# A nanobody against an Hsp20/alpha crystallin family protein

The target was an Hsp20/alpha crystallin family protein from Betaproteobacteria.

Target sequence: MARLMDDQPMMRIDLKEDDKQFVVTAELPGVNKEDIKVSIEGNQVSLSAEVKREKEEKDGERVLRSERYHGRVARTLLLDDSVDQAKSKARYENGVLELTLPKAQQGVSKLLEIA

Starting nanobody, numbered sequentially along the chain: QVQLVESGGGLVQAGGSLRLSCAASRRISSDYSMAWFRQAPGKEREFVAKIGLDINLITYGDSVKGRFTISRDKGKNTVYLQMDSLKPEDTAVYYCAAIRTDKGSNDPGYYDYWGQGTQVTVSS

Folding the sequences together gives this model.
């Protein structure tokens, strides 16, 4: 009971990994793309978005219940490997943000070939 | 043709702040990212920061992490670089540039469009 949703920071994510990349999926319903910010620094990925308040009520309209969150939502992820930030991609459709985060190669196989 | 024009450069004392702006002559496609580079005398151009124009996918060069912040306005015509805690080592000409996001590079050689640059000088 203590962890029911009334005290959650709101951004729910899935994180998947294979040999070459991470894929992050985040639920961000009702957000404009321009209000989404993703920052990548080494193995750290920071996501934030602004959930904007709707315009004021129309004439004759009263608010009877307001349960939707308005304001900033954010998550910071620490991944097990560094991300190739230059090749990372982001896509937002149907209220879902998808990040494709290739792992940094660090040049290990290329160094072995050269050496 | 898109033209990029930087502004906001100048002389500032160490520890100070400056905000650079990069204005595009017309709206740039959301398939692009905008970036800041800098070049000190006798040095190669160094990547500073990049922001995607579809989703704000932001990356920074190692030398400016935590001190510089890249942002853009909703019109996608103007990109900003807020520079805080400036050091004499930040003295350089700062260039605005644009690249198609799918090229995925911080190498200046991959950038399609460049501004003329704005001088930033940080005195001790």
């Amino acid at each position: 009971m203590a962890r029911l949703m009334d005290d959650q920071p709101m951004m729910r994510i899935d994180l998947k990994e294979d040999d070459k990349q991470f894929v992050v999926t985040a639920e961000l319903p009702g957000v404009n793309k321009e209000d989404i910010k993703v920052s990548i620094e080494g193995n750290q990925v920071s996501l934030s978005a602004e959930v904007k308040r709707e315009k004021e009520e129309k004439d004759g309209e009263r608010v009877l219940r307001s349960e939707r969150y308005h304001g900033r939502v954010a998550r910071t992820l620490l991944l097990d490997d560094s991300v190739d930030q230059a090749k990372s991609k982001a896509r937002y459709e149907n209220g879902v943000l998808e990040l494709t985060l290739p792992k940094a190669q660090q040049g290990v196989s290329k160094l072995l070939e050269i050496a | 043709q898109v033209q990029l024009v930087e502004s906001g450069g100048g002389l500032v004392q160490a520890g100070g702040s400056l905000r650079l702006s990069c204005a595009a002559s017309r709206r740039i496609s959301s398939d692009y990212s905008m970036a800041w580079f800098r070049q000190a005398p006798g040095k190669e151009r160094e990547f500073v920061a990049k922001i995607g124009l579809d989703i704000n996918l932001i990356t920074y060069g190692d030398s400016v992490k935590g001190r510089f912040t890249i942002s853009r306005d909703k019109g996608k015509n103007t990109v900003y670089l807020q520079m805080d805690s400036l050091k004499p080592e930040d003295t350089a000409v700062y260039y605005c540039a644009a690249i198609r996001t799918d090229k995925g590079s911080n190498d200046p050689g991959y950038y399609d469009y460049w501004g003329q640059g704005t001088q930033v000088t940080v005195s001790s």

All structures and changes in binding described here were computed rather than measured.

## CDR2 and the target's strands

The first design, D54E+D102E+S105T+G109E, was predicted to outperform the starting nanobody. In CDR2, E54 kept the salt bridge that D54 had made with target K33 and also lay against that lysine, plausibly because glutamate reaches farther. In CDR3, positions 102 and 109 had no lasting target contact before or after, and position 105 still only grazed target A86. No mutation could be credited alone, and all four were carried forward.

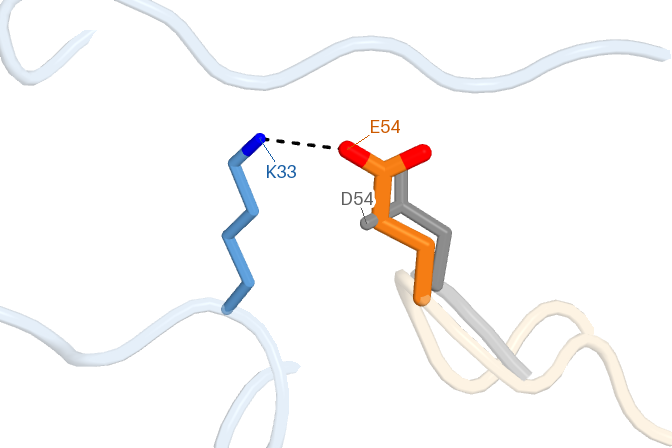
D54E beside target K33, with the old side chain in gray, the new one in orange and target residues in blue. These views use one predicted model apiece and draw its polar contacts as dashes; a bond that most other predictions lack is treated as absent in the text.

The E54D+I55Q+N56L+T59Y variant was a far worse predicted binder than the best design so far, and it could not be placed reliably on the target. Binder I55 had rested against target I36, A90, R91 and Y92, while N56 had hydrogen-bonded to the backbone of target E34 and I36. Glutamine made the first position polar, and leucine removed the second's polar side chain. Either could have hurt, as could the shorter acid at 54 or the ring at 59.

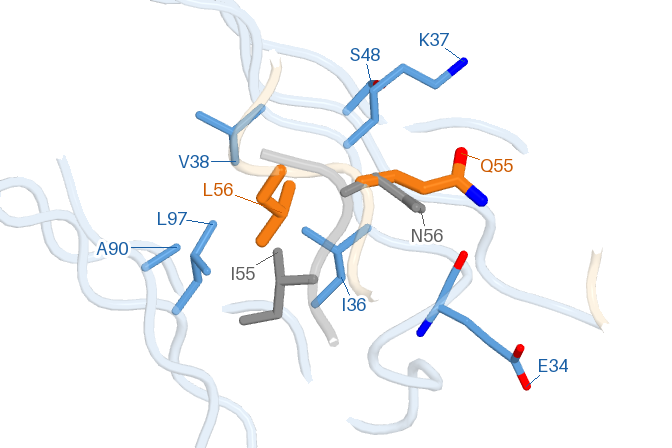
N56L and I55Q overlaid on the earlier pose, near target E34, I36, K37, V38 and A90.

Under I55L+N56Q+L57S+I58R, predicted affinity fell steeply, and no dependable binding mode emerged. These four CDR2 residues had run alongside target residues 36 to 40, with N56 and I58 pairing backbone to backbone as in a β-sheet. The mutations reshaped two side chains and made two hydrophobic ones polar or charged, so the cause could not be singled out.

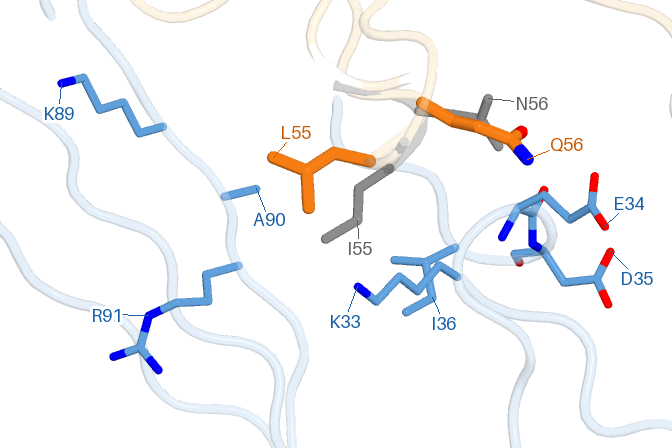
I55L and N56Q overlaid on the earlier pose, near target K33, E34, I36, A90 and R91.

Introducing I55Y alone sharply decreased predicted affinity and left the binder's position uncertain. Isoleucine had fitted between target I36 and the stretch from A90 to Y92. That space probably suits a compact, branched hydrocarbon better than a long ring with a hydroxyl at its tip.

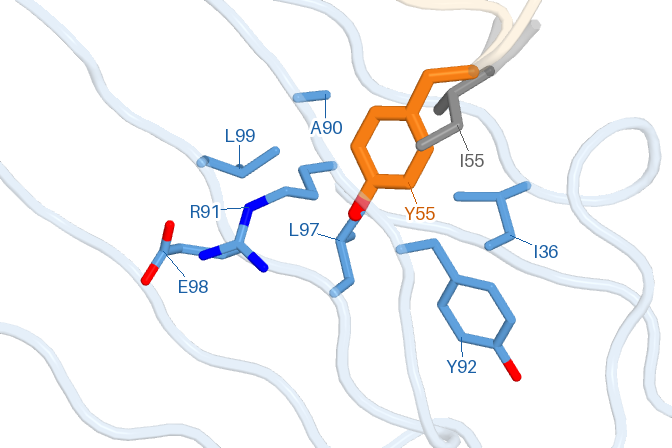
I55Y overlaid on the earlier pose, among target I36, A90, R91, Y92 and L97.

With L57A, the binder was predicted to underperform the best design so far by a wide margin, again without a trustworthy pose. Leucine had covered target V38, I40 and K89. A lone methyl group probably could not fill this largely hydrophobic patch.

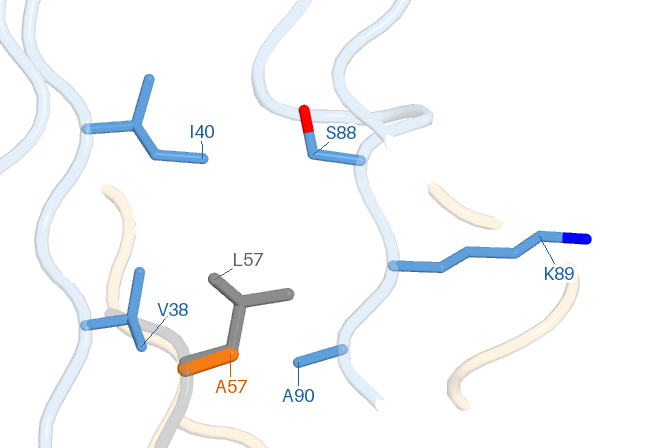
L57A overlaid on the earlier pose, near target V38, I40 and K89.

## Around the target's short helix

The CDR3 variant G104E was a worse predicted binder than the best design so far. Glycine had brushed target A86 and K87, and glutamate added only a faint contact with S88, forming no salt bridge to the lysine. The contacts did not explain the loss, though the loop may depend on glycine's small size or backbone freedom.

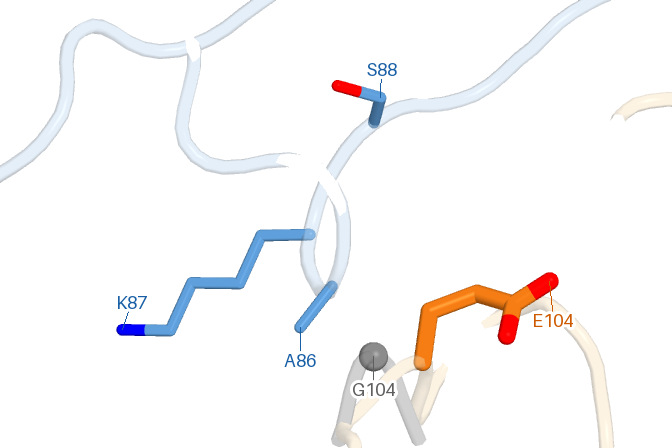
G104E beside target A86, K87 and S88.

Under T59N, predicted affinity rose. Threonine at this end of CDR2 had simply leaned on target Q85. Asparagine kept that contact and added hydrogen bonds to the backbone of target Q85 and A86, so its amide appeared well placed for the exposed peptide groups of this short helix. The mutation was kept, and this became the best design so far.

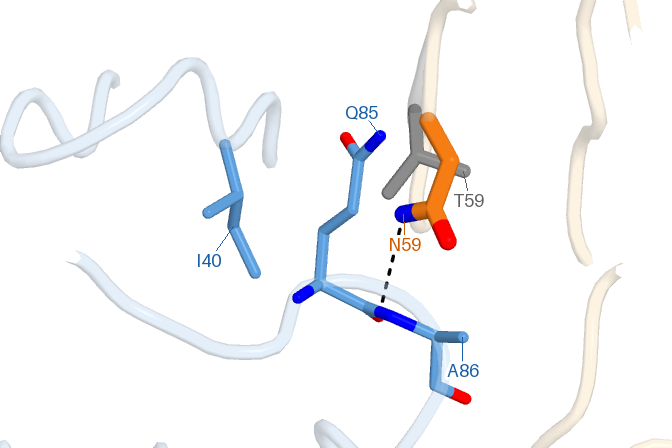
T59N beside target I40, Q85 and A86.

Introducing G104Y greatly decreased predicted affinity, and the complex no longer settled into a reliable arrangement. A large ring now stood where glycine had just reached target A86 and K87. It may have crowded the helix or distorted CDR3.

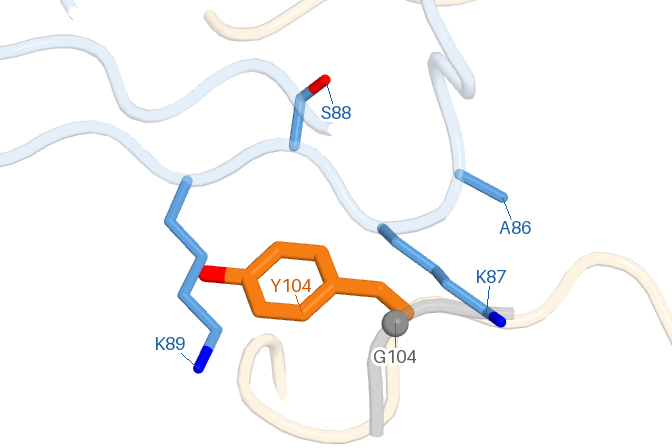
G104Y overlaid on the earlier pose, near target A86, K87, S88 and K89.

## Across the strands and the helix

I55W+N56L+G104Y+N106Y was predicted to perform far below the best design so far, with no credible placement on the target. It included G104Y, which had been very costly alone. It also put a bulky ring at 55, removed the amide at 56 and enlarged binder N106, which had sat against target A86. The individual effects could not be separated.

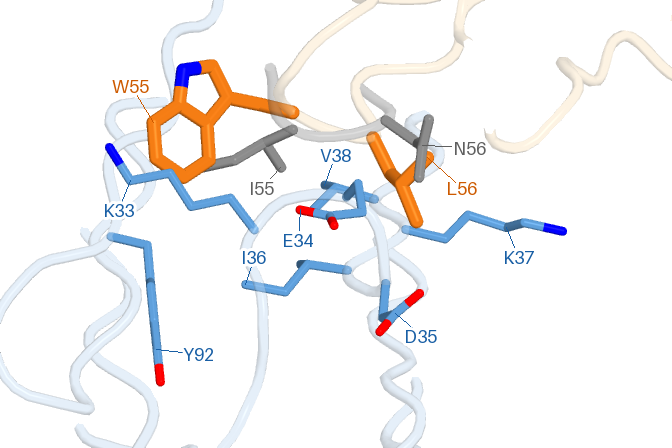
I55W and N56L overlaid on the earlier pose, near target E34, I36, K37, V38 and Y92.

The S33A+E54D+I58L+N59T variant was a worse predicted binder than the best design so far. T59 lost the hydrogen bonds to target Q85 and A86, a likely contributor given the earlier T59N result. L58 kept its backbone pairing and its contact with target S39, but touched V38 instead of K37. D54 still engaged target K33, and the binder's own position 33, in CDR1, had no steady contact either way. New contacts from binder I55 to target K33 and L97, and from binder L57 to target S88, did not make up the difference.

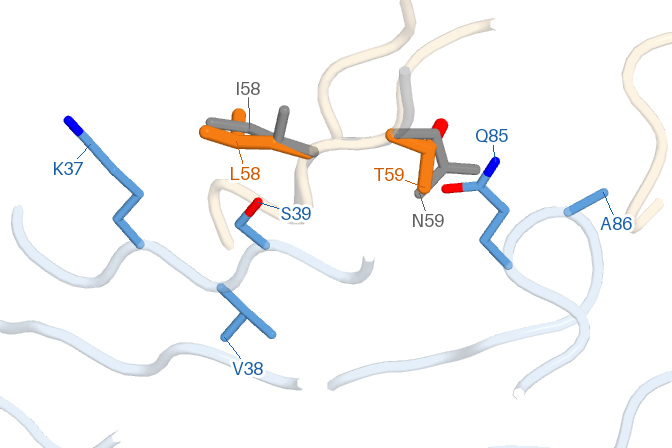
I58L and N59T beside target K37, V38, S39, Q85 and A86.

Under K50S+N56F+I58G+T105R, predicted affinity dropped heavily and the binding mode became uncertain. Binder K50 and T105 had only skimmed target A86, so the central mutations were the likelier cause. Phenylalanine could not replace the side-chain hydrogen bonding of N56. Glycine removed the side chain that had lain over target K37 and S39, and it may have loosened the paired strand.

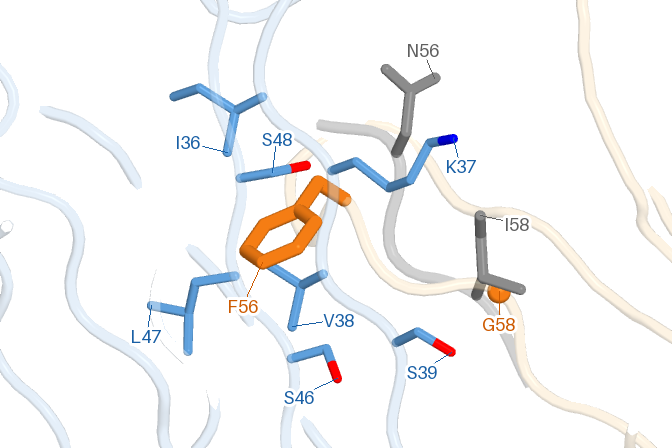
N56F and I58G overlaid on the earlier pose, near target I36, K37, V38 and S39.

Introducing E54D+I55V+N59R+G104E lowered predicted affinity greatly. The smaller V55 touched target I36 and L97 but lost A90, R91 and Y92. R59 still met target Q85 but traded its backbone hydrogen bonds to Q85 and A86 for one to S88. D54 kept its salt bridge, and E104, unfavorable on its own earlier, lay against target K87 and K89. Binder K50 gained a hydrogen bond to the backbone of target A86, and binder L57 reached target S88 and A90. These new contacts apparently could not offset the changes at 55, 59 and 104.

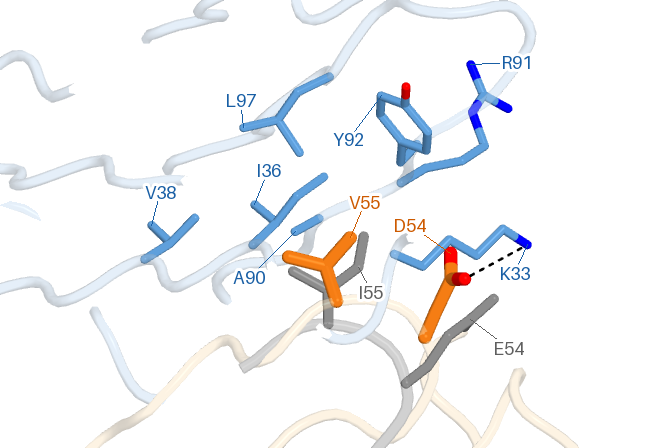
I55V and E54D among target K33, I36, A90, R91, Y92 and L97.

E54Q+I55V+L57W+N59G was predicted to fall far short of the best design so far and gave no reliable pose. It removed the charge facing target K33, shortened the side chain at 55 and took away the amide facing the helix. It also put tryptophan where leucine had fitted against target V38 and I40. Any of these could have contributed.

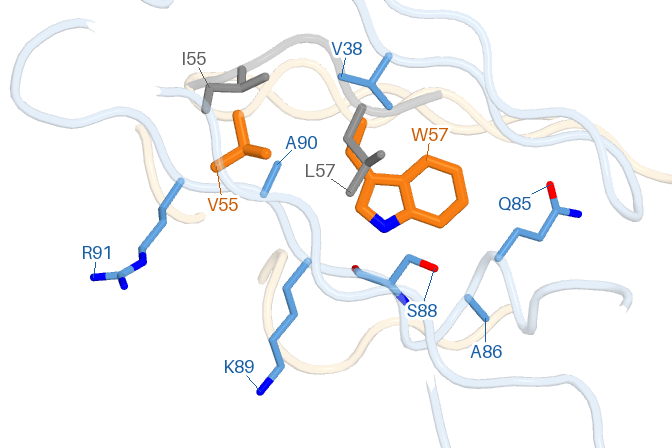
I55V and L57W overlaid on the earlier pose, near target V38, S88, K89, A90 and R91.

The I58L+N59T+R100K+P108E variant was a much worse predicted binder than the best design so far. T59 again lacked the hydrogen bonds to the helix. L58 kept its contacts with target K37 and S39 and its backbone bond to V38, but lost the one to I40. That bond had survived the earlier I58L design, so leucine alone did not explain its loss. Binder positions 100 and 108 had no steady target contact before or after, although replacing a proline could have changed the shape of CDR3.

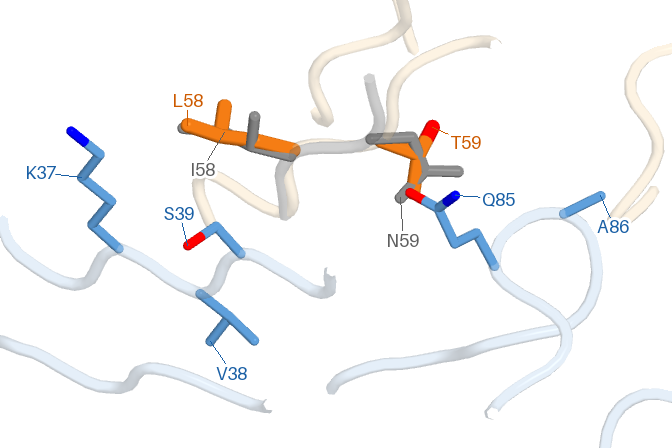
I58L and N59T next to target K37, V38, S39, Q85 and A86.

Under E54Q+L57T+I58V+N59F, predicted affinity declined sharply, and the binder could not be positioned with confidence. Neutral glutamine could not form the salt bridge to target K33, and phenylalanine had no amide to offer Q85 and A86. Threonine and valine also brought less hydrocarbon to the target strand. The loss may have been cumulative.

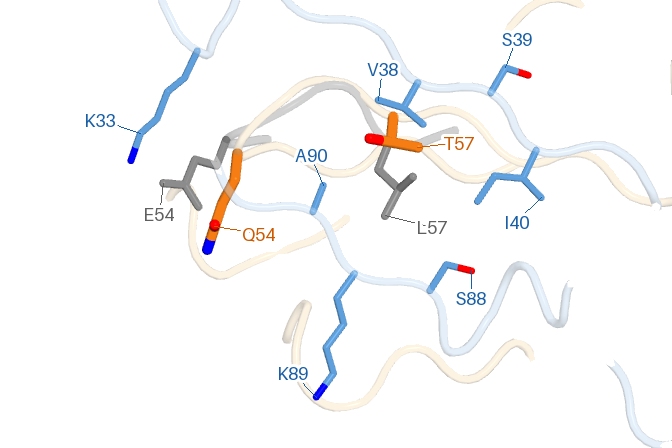
L57T and E54Q overlaid on the earlier pose, near target K33, V38, I40 and K89.

## Positions facing target K87 and V38

Introducing G104A decreased predicted affinity. Alanine made firmer contact with target K87 than glycine had, and the light touch on A86 disappeared. Since alanine, glutamate and tyrosine had all fared worse here, CDR3 probably needed glycine's flexibility or its lack of a side chain.

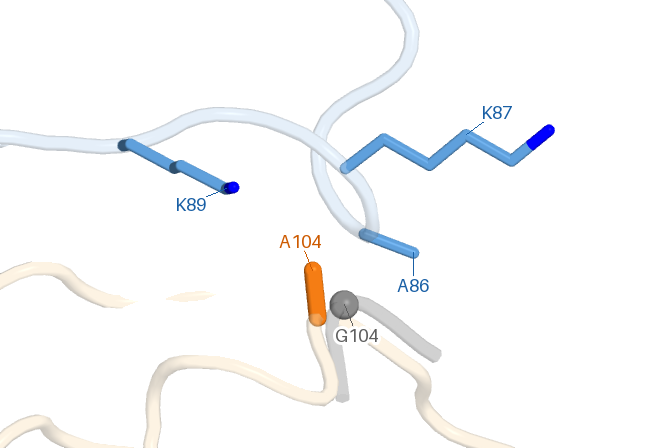
G104A beside target A86, K87 and K89.

With L57Y, the binder was predicted to perform far worse than the best design so far, and its placement was unresolved. Tyrosine is larger, flatter and more polar than the leucine that had rested on target V38, I40 and K89. Together with L57A, this suggested that the patch wants a medium-sized aliphatic side chain.

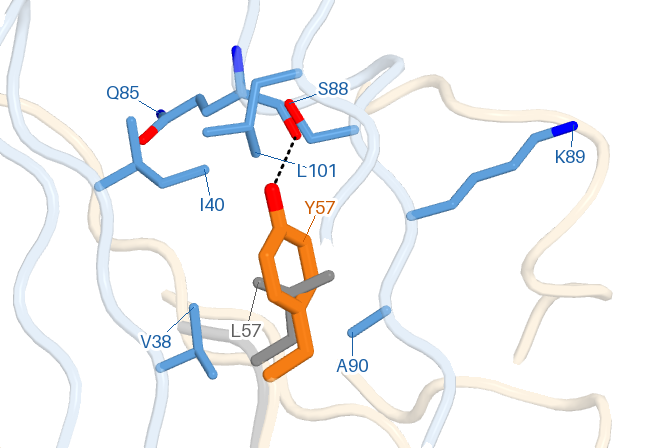
L57Y overlaid on the earlier pose, near target V38, I40, S88, K89 and A90.

## What the target wants

The best design overall carried D54E+T59N+D102E+S105T+G109E. It was predicted to bind far better than the starting nanobody, with a confidently modelled interface.

Final sequence: QVQLVESGGGLVQAGGSLRLSCAASRRISSDYSMAWFRQAPGKEREFVAKIGLEINLINYGDSVKGRFTISRDKGKNTVYLQMDSLKPEDTAVYYCAAIRTEKGTNDPEYYDYWGQGTQVTVSS

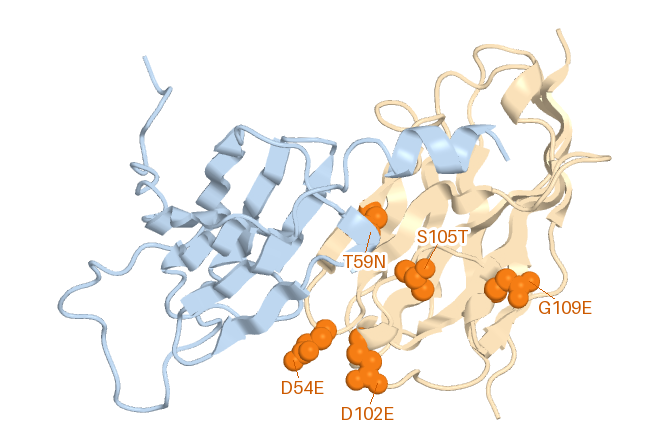
The whole final complex, with the target in pale blue, the binder in pale orange and side chains that differ from the start as orange spheres.

The predictions favored an interface carried by CDR2, with binder N56 and I58 pairing backbone to backbone with target I36, V38 and I40. Along that strand they favored isoleucine at 55, against target I36 and A90 to Y92, and leucine at 57, against target V38, I40 and K89. Asparagine at 56, bonded to the backbone of target E34 and I36, and isoleucine at 58, over target K37 and S39, also looked worth keeping, though neither was mutated alone.

At the ends of the strand, the predictions favored polar residues. An acid at 54 paired with target K33, although glutamate's advantage over aspartate was never isolated. Asparagine at 59, bonded to the backbone of target Q85 and A86, was the one gain traceable to a single mutation. Binder Y60 and N106 added contacts with the same helix, while framework K74 lay against target E34 and near the like charge of target K52.

The predictions argued against aromatic rings at 55 or 57, shrinking 57, giving up the amide at 59, and every side chain tried in place of G104.